The target was a bacterial TonB C-terminal domain-containing protein.

Target sequence: MNNFILFAGLLFAFLPSCDIANAQDAQSGSLSIFCTAPAVYGKGREESEIAERVNLKTQYFANCYGRNITSGEAREFKVRFRFVIKPAGNVDSVTIVFDGTKNAGFLECMKGIFLQMQFVKIPLNQGDCAVEQSVIFRVL

Starting minibinder: MDLREIIEPILRDLKEGETYSFELDGYTYSLRLHPSGLFALYAKDNDSDSDKYGKVYFNLSNNYRNFDERVRVKVSIFEYLVDELKSE

All structures and binding effects were predicted computationally, and none was measured.

The first mutant swapped leucine 38 to serine on the binder's third strand, where the leucine rested against the target's helical residues Ala51, Glu52 and Asn55. The swap was predicted to be damaging and was discarded. No reliable binding pose emerged, probably because a small polar side chain could not cover this helix face.

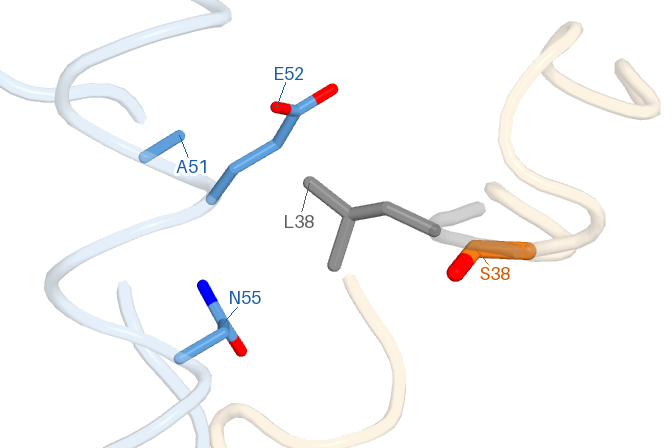
Leucine 38 (gray) to serine (orange), overlaid on the earlier pose, with target Ala51, Glu52 and Asn55 (blue). Dashes in these pictures mark polar contacts in a single prediction; only those that persist from model to model count as bonds in the text.

In the binder's second helix, tyrosine 80 to valine replaced a ring that touched target Phe34 and Ile136. This was predicted to be tolerated, with no clear gain, and was not kept. Valine retained both partners and reached target Arg138 in a shifted pose. Binder Glu84 gained contact with target Ile136, perhaps offsetting the loss of binder Ser36's hydrogen bond to target Glu52 and binder Val56's contact with target Phe34.

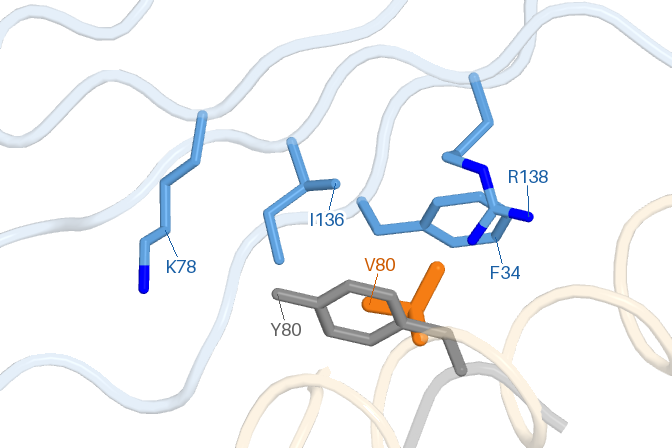
Tyrosine 80 to valine, with target Phe34, Lys78, Ile136 and Arg138.

Lysine 55 to tyrosine altered the binder's fourth strand. The lysine lay against target Ala37, shared a backbone hydrogen bond with it and formed a salt bridge with target Glu47. The modelled interaction got weaker, so the starting design remained the running best. The mutant could not be placed reliably, plausibly because a neutral ring could not replace the charge pair.

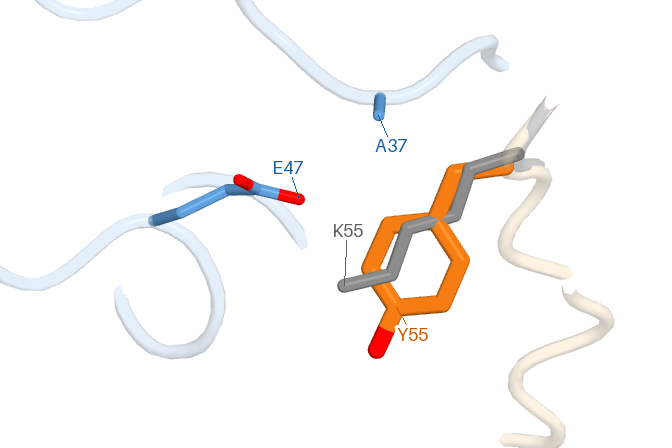
Lysine 55 to tyrosine, with target Ala37 and Glu47.

The next mutant combined serine 76 to glycine with isoleucine 77 to lysine in the second helix. The serine grazed target Ser32, Arg138 and Leu140, while the isoleucine leaned on target Phe34. The pair was computed to be unfavorable and was dropped. Its pose was uncertain: glycine may have loosened the helix, or lysine may have brought charge into a nonpolar contact, but the effects could not be separated.

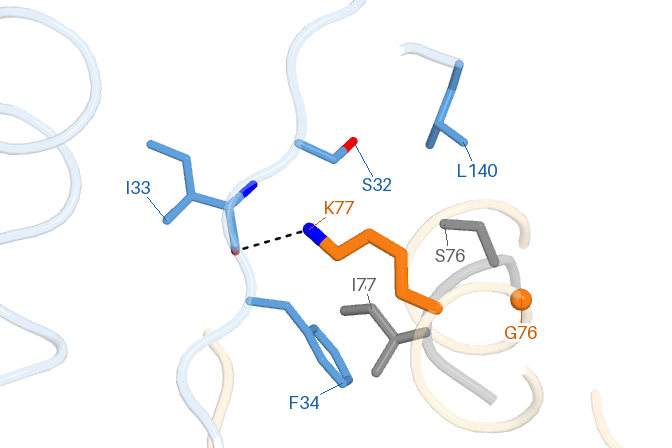
Serine 76 to glycine and isoleucine 77 to lysine, with target Ser32, Ile33, Phe34 and Leu140.

Valine 56 to alanine shortened a fourth-strand side chain that lay against target Phe34, Cys35 and Thr36. The modelled interaction got much stronger, and this mutant became the running best. Alanine touched only Phe34 of the three, and binder Ser76 gained a backbone hydrogen bond to target Arg138. Because the flanking binder residues, Lys55 and Tyr57, bonded directly to the target's backbone, a smaller side chain between them may have let the chains pair more comfortably.

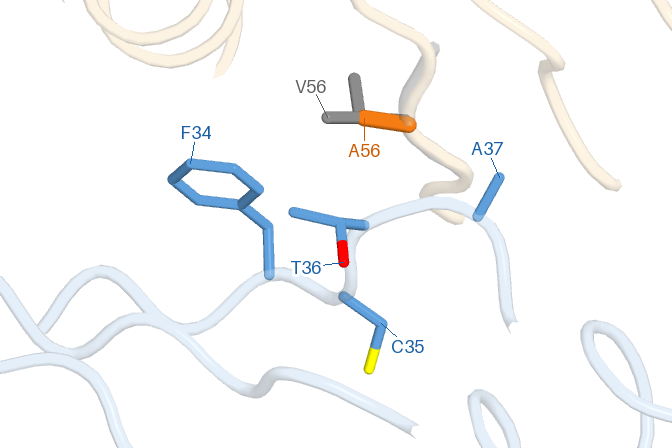
Valine 56 to alanine, with target Phe34, Cys35, Thr36 and Ala37.

On this background, isoleucine 77 to leucine moved the branch point of a helical side chain touching target Phe34. The swap was predicted to be damaging, and isoleucine stayed. Leucine still met that ring, but binder Tyr64 lost its hydrogen bond to the backbone of target Leu31, suggesting that shape here influenced the fit elsewhere.

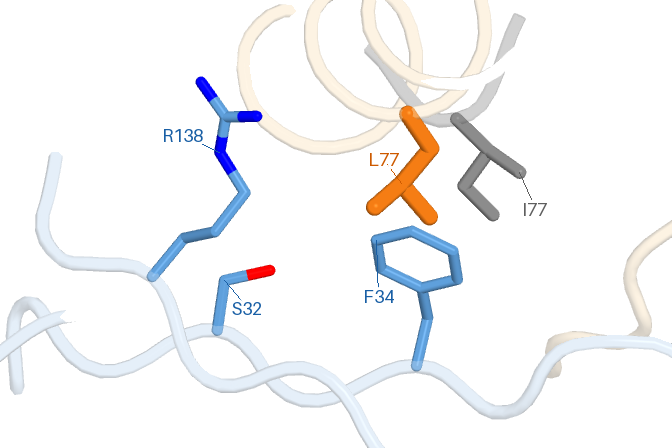
Isoleucine 77 to leucine, with target Ser32, Phe34 and Arg138.

Phenylalanine 58 to isoleucine replaced a fourth-strand ring that only brushed target Asn55. Predicted to be advantageous, it joined Ala56 in the running best. Isoleucine, whose branched shape suits strands, settled against target Phe34. This nonpolar contact apparently outweighed the loss of the binder's Ser76 hydrogen bond and of its contacts from Tyr57 to target Ser48 and from Val73 to target Ser32.

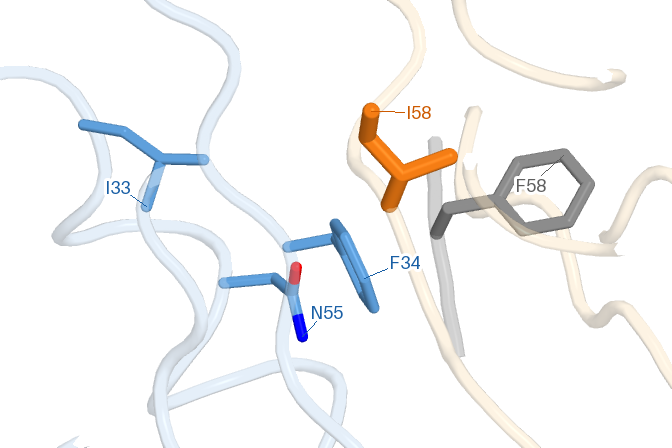
Phenylalanine 58 to isoleucine, with target Ile33, Phe34 and Asn55.

Lysine 55 to arginine was then paired with arginine 65 to phenylalanine. The lysine engaged target Ala37 and Glu47, whereas Arg65, in a binder loop, skimmed target Asn22, Asp25 and Ser30. Together the swaps were computed to be strongly unfavorable, and neither was kept. No dependable pose resulted, and this mutant alone could not show which swap was responsible.

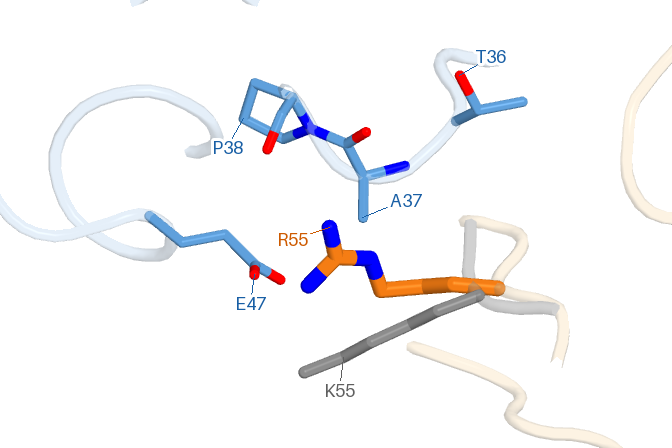
Lysine 55 to arginine, overlaid on the earlier pose, with target Thr36, Ala37, Pro38 and Glu47.

Serine 61 to glutamate and serine 76 to aspartate added two acidic groups. Binder Ser61 sat in a loop without persistent target contact, and helical Ser76 lightly touched target Arg138 and Leu140. The modelled interaction got stronger, and both swaps were carried forward. Asp76 pressed against both target residues and formed a salt bridge with the arginine, while Glu61 found no regular partner. The charge pair was the likelier explanation, although neither swap was tested alone.

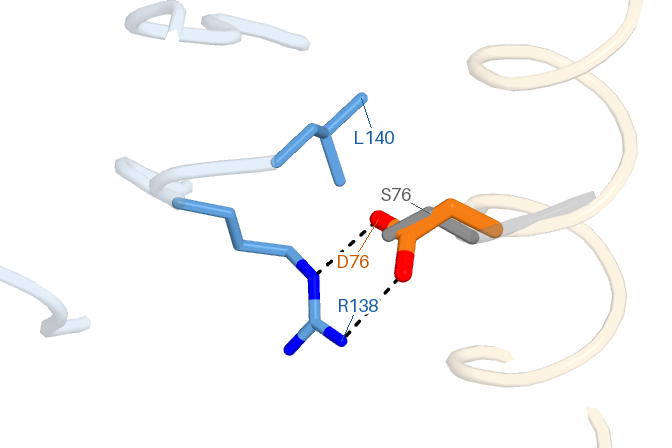
Serine 76 to aspartate, with target Arg138 and Leu140.

Asparagine 62 to glycine removed a binder loop side chain that had no lasting contact with the target. The swap was predicted to be severely damaging and was rejected. Glycine made no stable contact either, but the pose moved. Direct contacts did not explain the result, though added loop flexibility may have contributed.

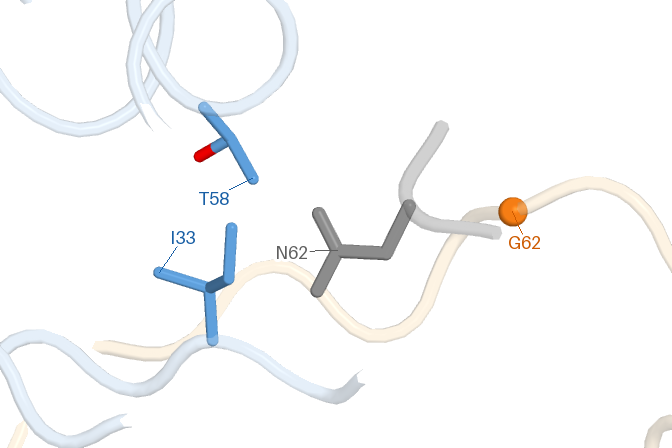
Asparagine 62 to glycine, with target Ile33 and Thr58.

Lysine 55 to arginine was next made alone, conserving the positive charge beside target Ala37 and Glu47. The modelled interaction got much weaker, and lysine was retained. Arginine reproduced the backbone hydrogen bond, the packing and the salt bridge, so the contacts offered no explanation. Positive charge alone seemed insufficient.

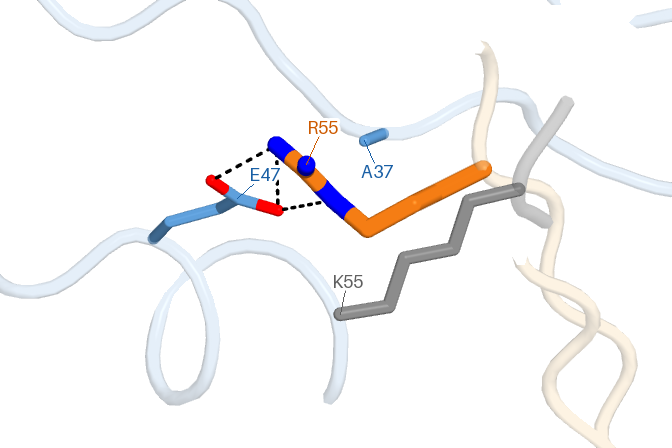
Lysine 55 to arginine, with target Ala37 and Glu47.

Arginine 65 to phenylalanine was also made alone, at a loop position that by now had no consistent target partner. It was computed to be highly unfavorable and was set aside. The binder had no trustworthy placement, which lost contacts could not explain; the loop may have needed a polar residue.

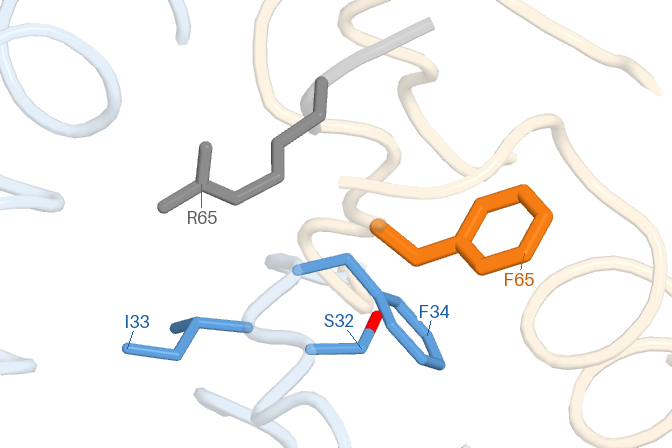
Arginine 65 to phenylalanine, overlaid on the earlier pose, with target Ser32, Ile33 and Phe34.

At the binder's C terminus, glutamate 88 to leucine changed another residue without sustained target contact. The prediction was that this would be very damaging, and glutamate stayed. The pose became uncertain for no evident local reason, although the swap did alter the binder's overall charge.

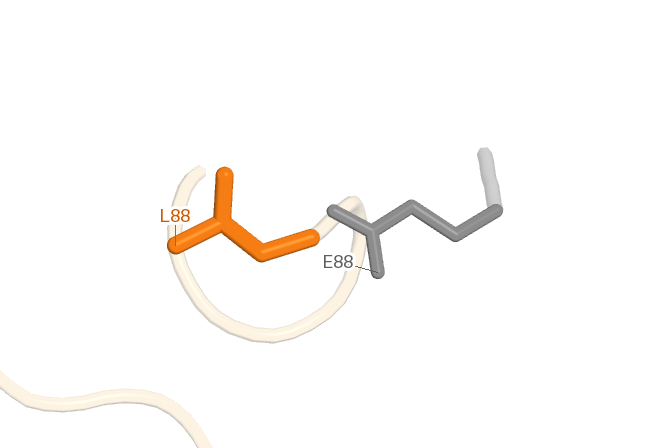
Glutamate 88 to leucine, overlaid on the earlier pose, with no target residue near enough to draw.

Isoleucine 77 to phenylalanine put a ring where the binder's helix met target Phe34. The modelled interaction became far weaker, leaving the running best unchanged. The new ring touched target Ser32 and Ile33 as well as Phe34, so broader contact was no guarantee of benefit. Together with the leucine mutant, this suggested a preference for isoleucine's particular shape.

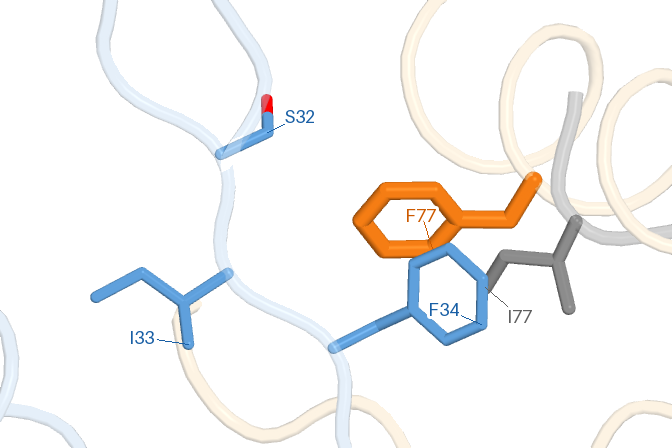
Isoleucine 77 to phenylalanine, with target Ser32, Ile33 and Phe34.

Lysine 55 to valine placed a short, strand-favoring residue where lysine had contacted target Ala37 and Glu47. Computed to be strongly unfavorable, it was discarded. No convincing pose was found. Valine could not form the salt bridge, and the tyrosine and arginine results implied that lysine's slender shape mattered along with its charge.

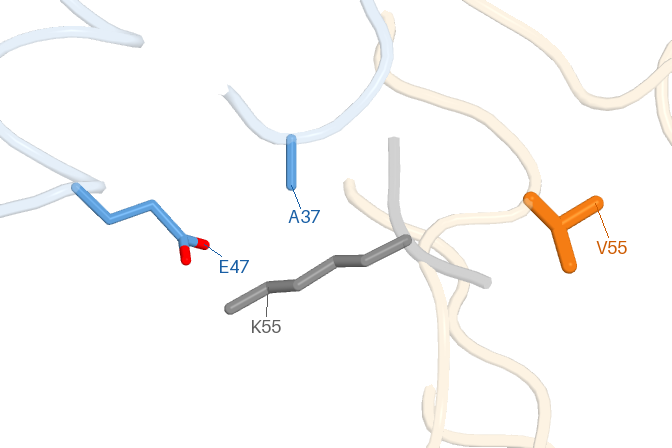
Lysine 55 to valine, overlaid on the earlier pose, with target Ala37 and Glu47.

Alanine 56 to glutamate lengthened and charged the strand residue adjoining target Phe34. This was predicted to be highly damaging and was not adopted. The complex could not be modelled with confidence, possibly because a carboxylate was costly to bury in a tight space beside an aromatic ring.

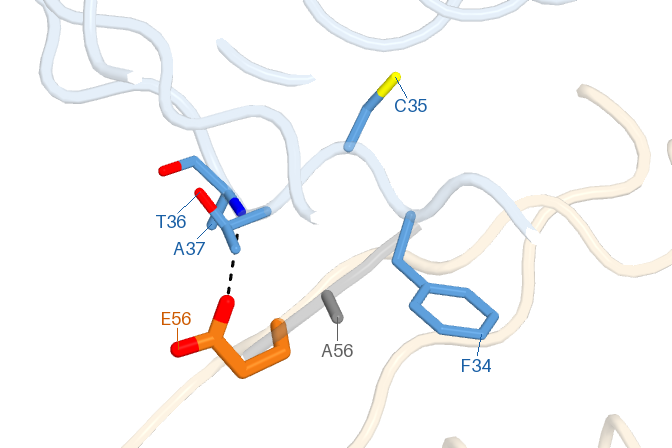
Alanine 56 to glutamate, with target Phe34, Cys35, Thr36 and Ala37.

Leucine 38 to lysine brought a positive charge to the third-strand position facing target Ala51, Glu52 and Asn55. The modelled interaction weakened greatly, and leucine remained. Despite the nearby target glutamate, no credible pose formed. As with serine, the likely cause was the loss of nonpolar packing against the helix.

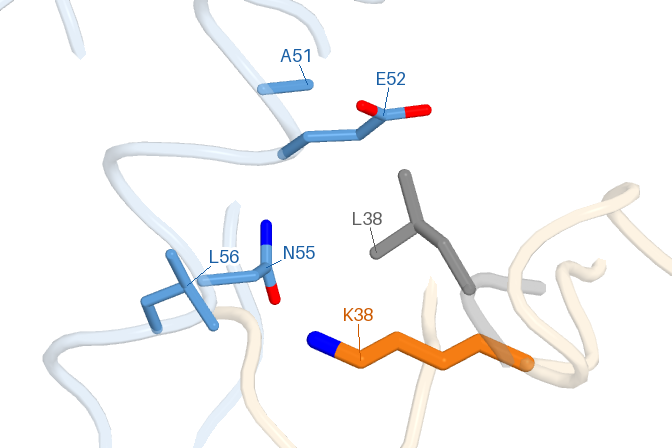
Leucine 38 to lysine, overlaid on the earlier pose, with target Ala51, Glu52, Asn55 and Leu56.

Alanine 56 to isoleucine added uncharged bulk where the binder's methyl group touched target Phe34. The swap was computed to be very unfavorable and was rejected. The binder's placement was unresolved. Since valine, glutamate and isoleucine all fared worse than alanine, limited room was the simplest interpretation.

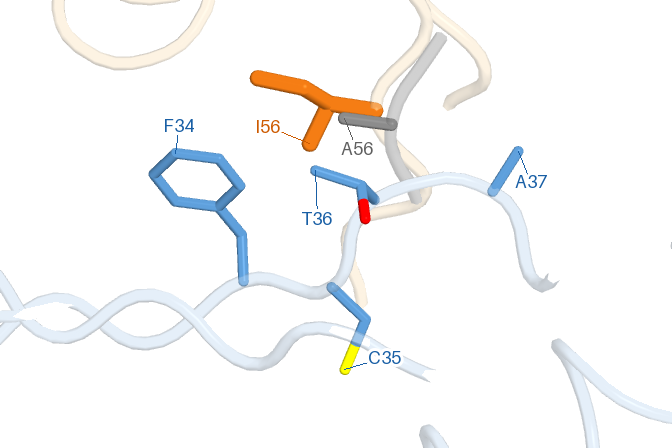
Alanine 56 to isoleucine, overlaid on the earlier pose, with target Phe34, Cys35, Thr36 and Ala37.

The best design overall carried valine 56 to alanine, phenylalanine 58 to isoleucine, serine 61 to glutamate and serine 76 to aspartate. Its interface was predicted with confidence, and its modelled interaction was much stronger than that of the starting design.

Final sequence: MDLREIIEPILRDLKEGETYSFELDGYTYSLRLHPSGLFALYAKDNDSDSDKYGKAYINLENNYRNFDERVRVKVDIFEYLVDELKSE

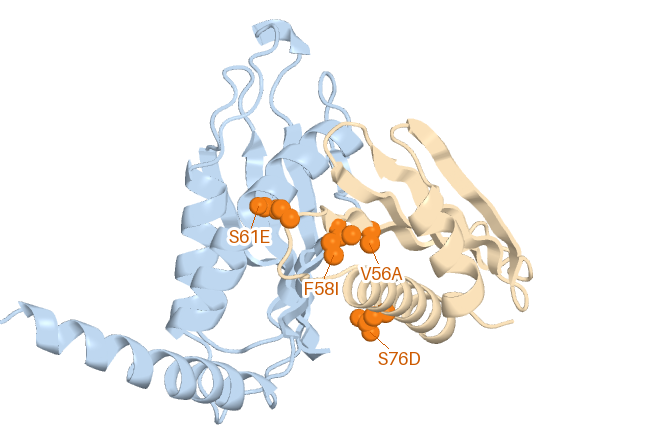
The final complex, with the target pale blue, the binder pale orange and side chains differing from the start as orange spheres.

The predictions favored a binder strand paired with the target's backbone, through Lys55 to target Ala37 and Tyr57 to target Cys35, with both residues also engaging target Glu47. Along that strand they preferred lysine itself at 55, a small side chain at 56 and isoleucine over phenylalanine at 58. Binder Ala56, Ile58, Ile77 and Tyr80 clustered around target Phe34, with isoleucine preferred at 77 and valine tolerated at 80. Beyond this cluster, the favored design set nonpolar Leu38 against the target helix and acidic Asp76, introduced alongside Glu61, against target Arg138.

The predictions argued against polar residues at binder position 38, bulk at 56 and even conservative swaps at 55 or 77. They also disfavored glycine at 62 and the hydrophobic swaps at 65 and 88, so positions without persistent target contact were not necessarily free to vary.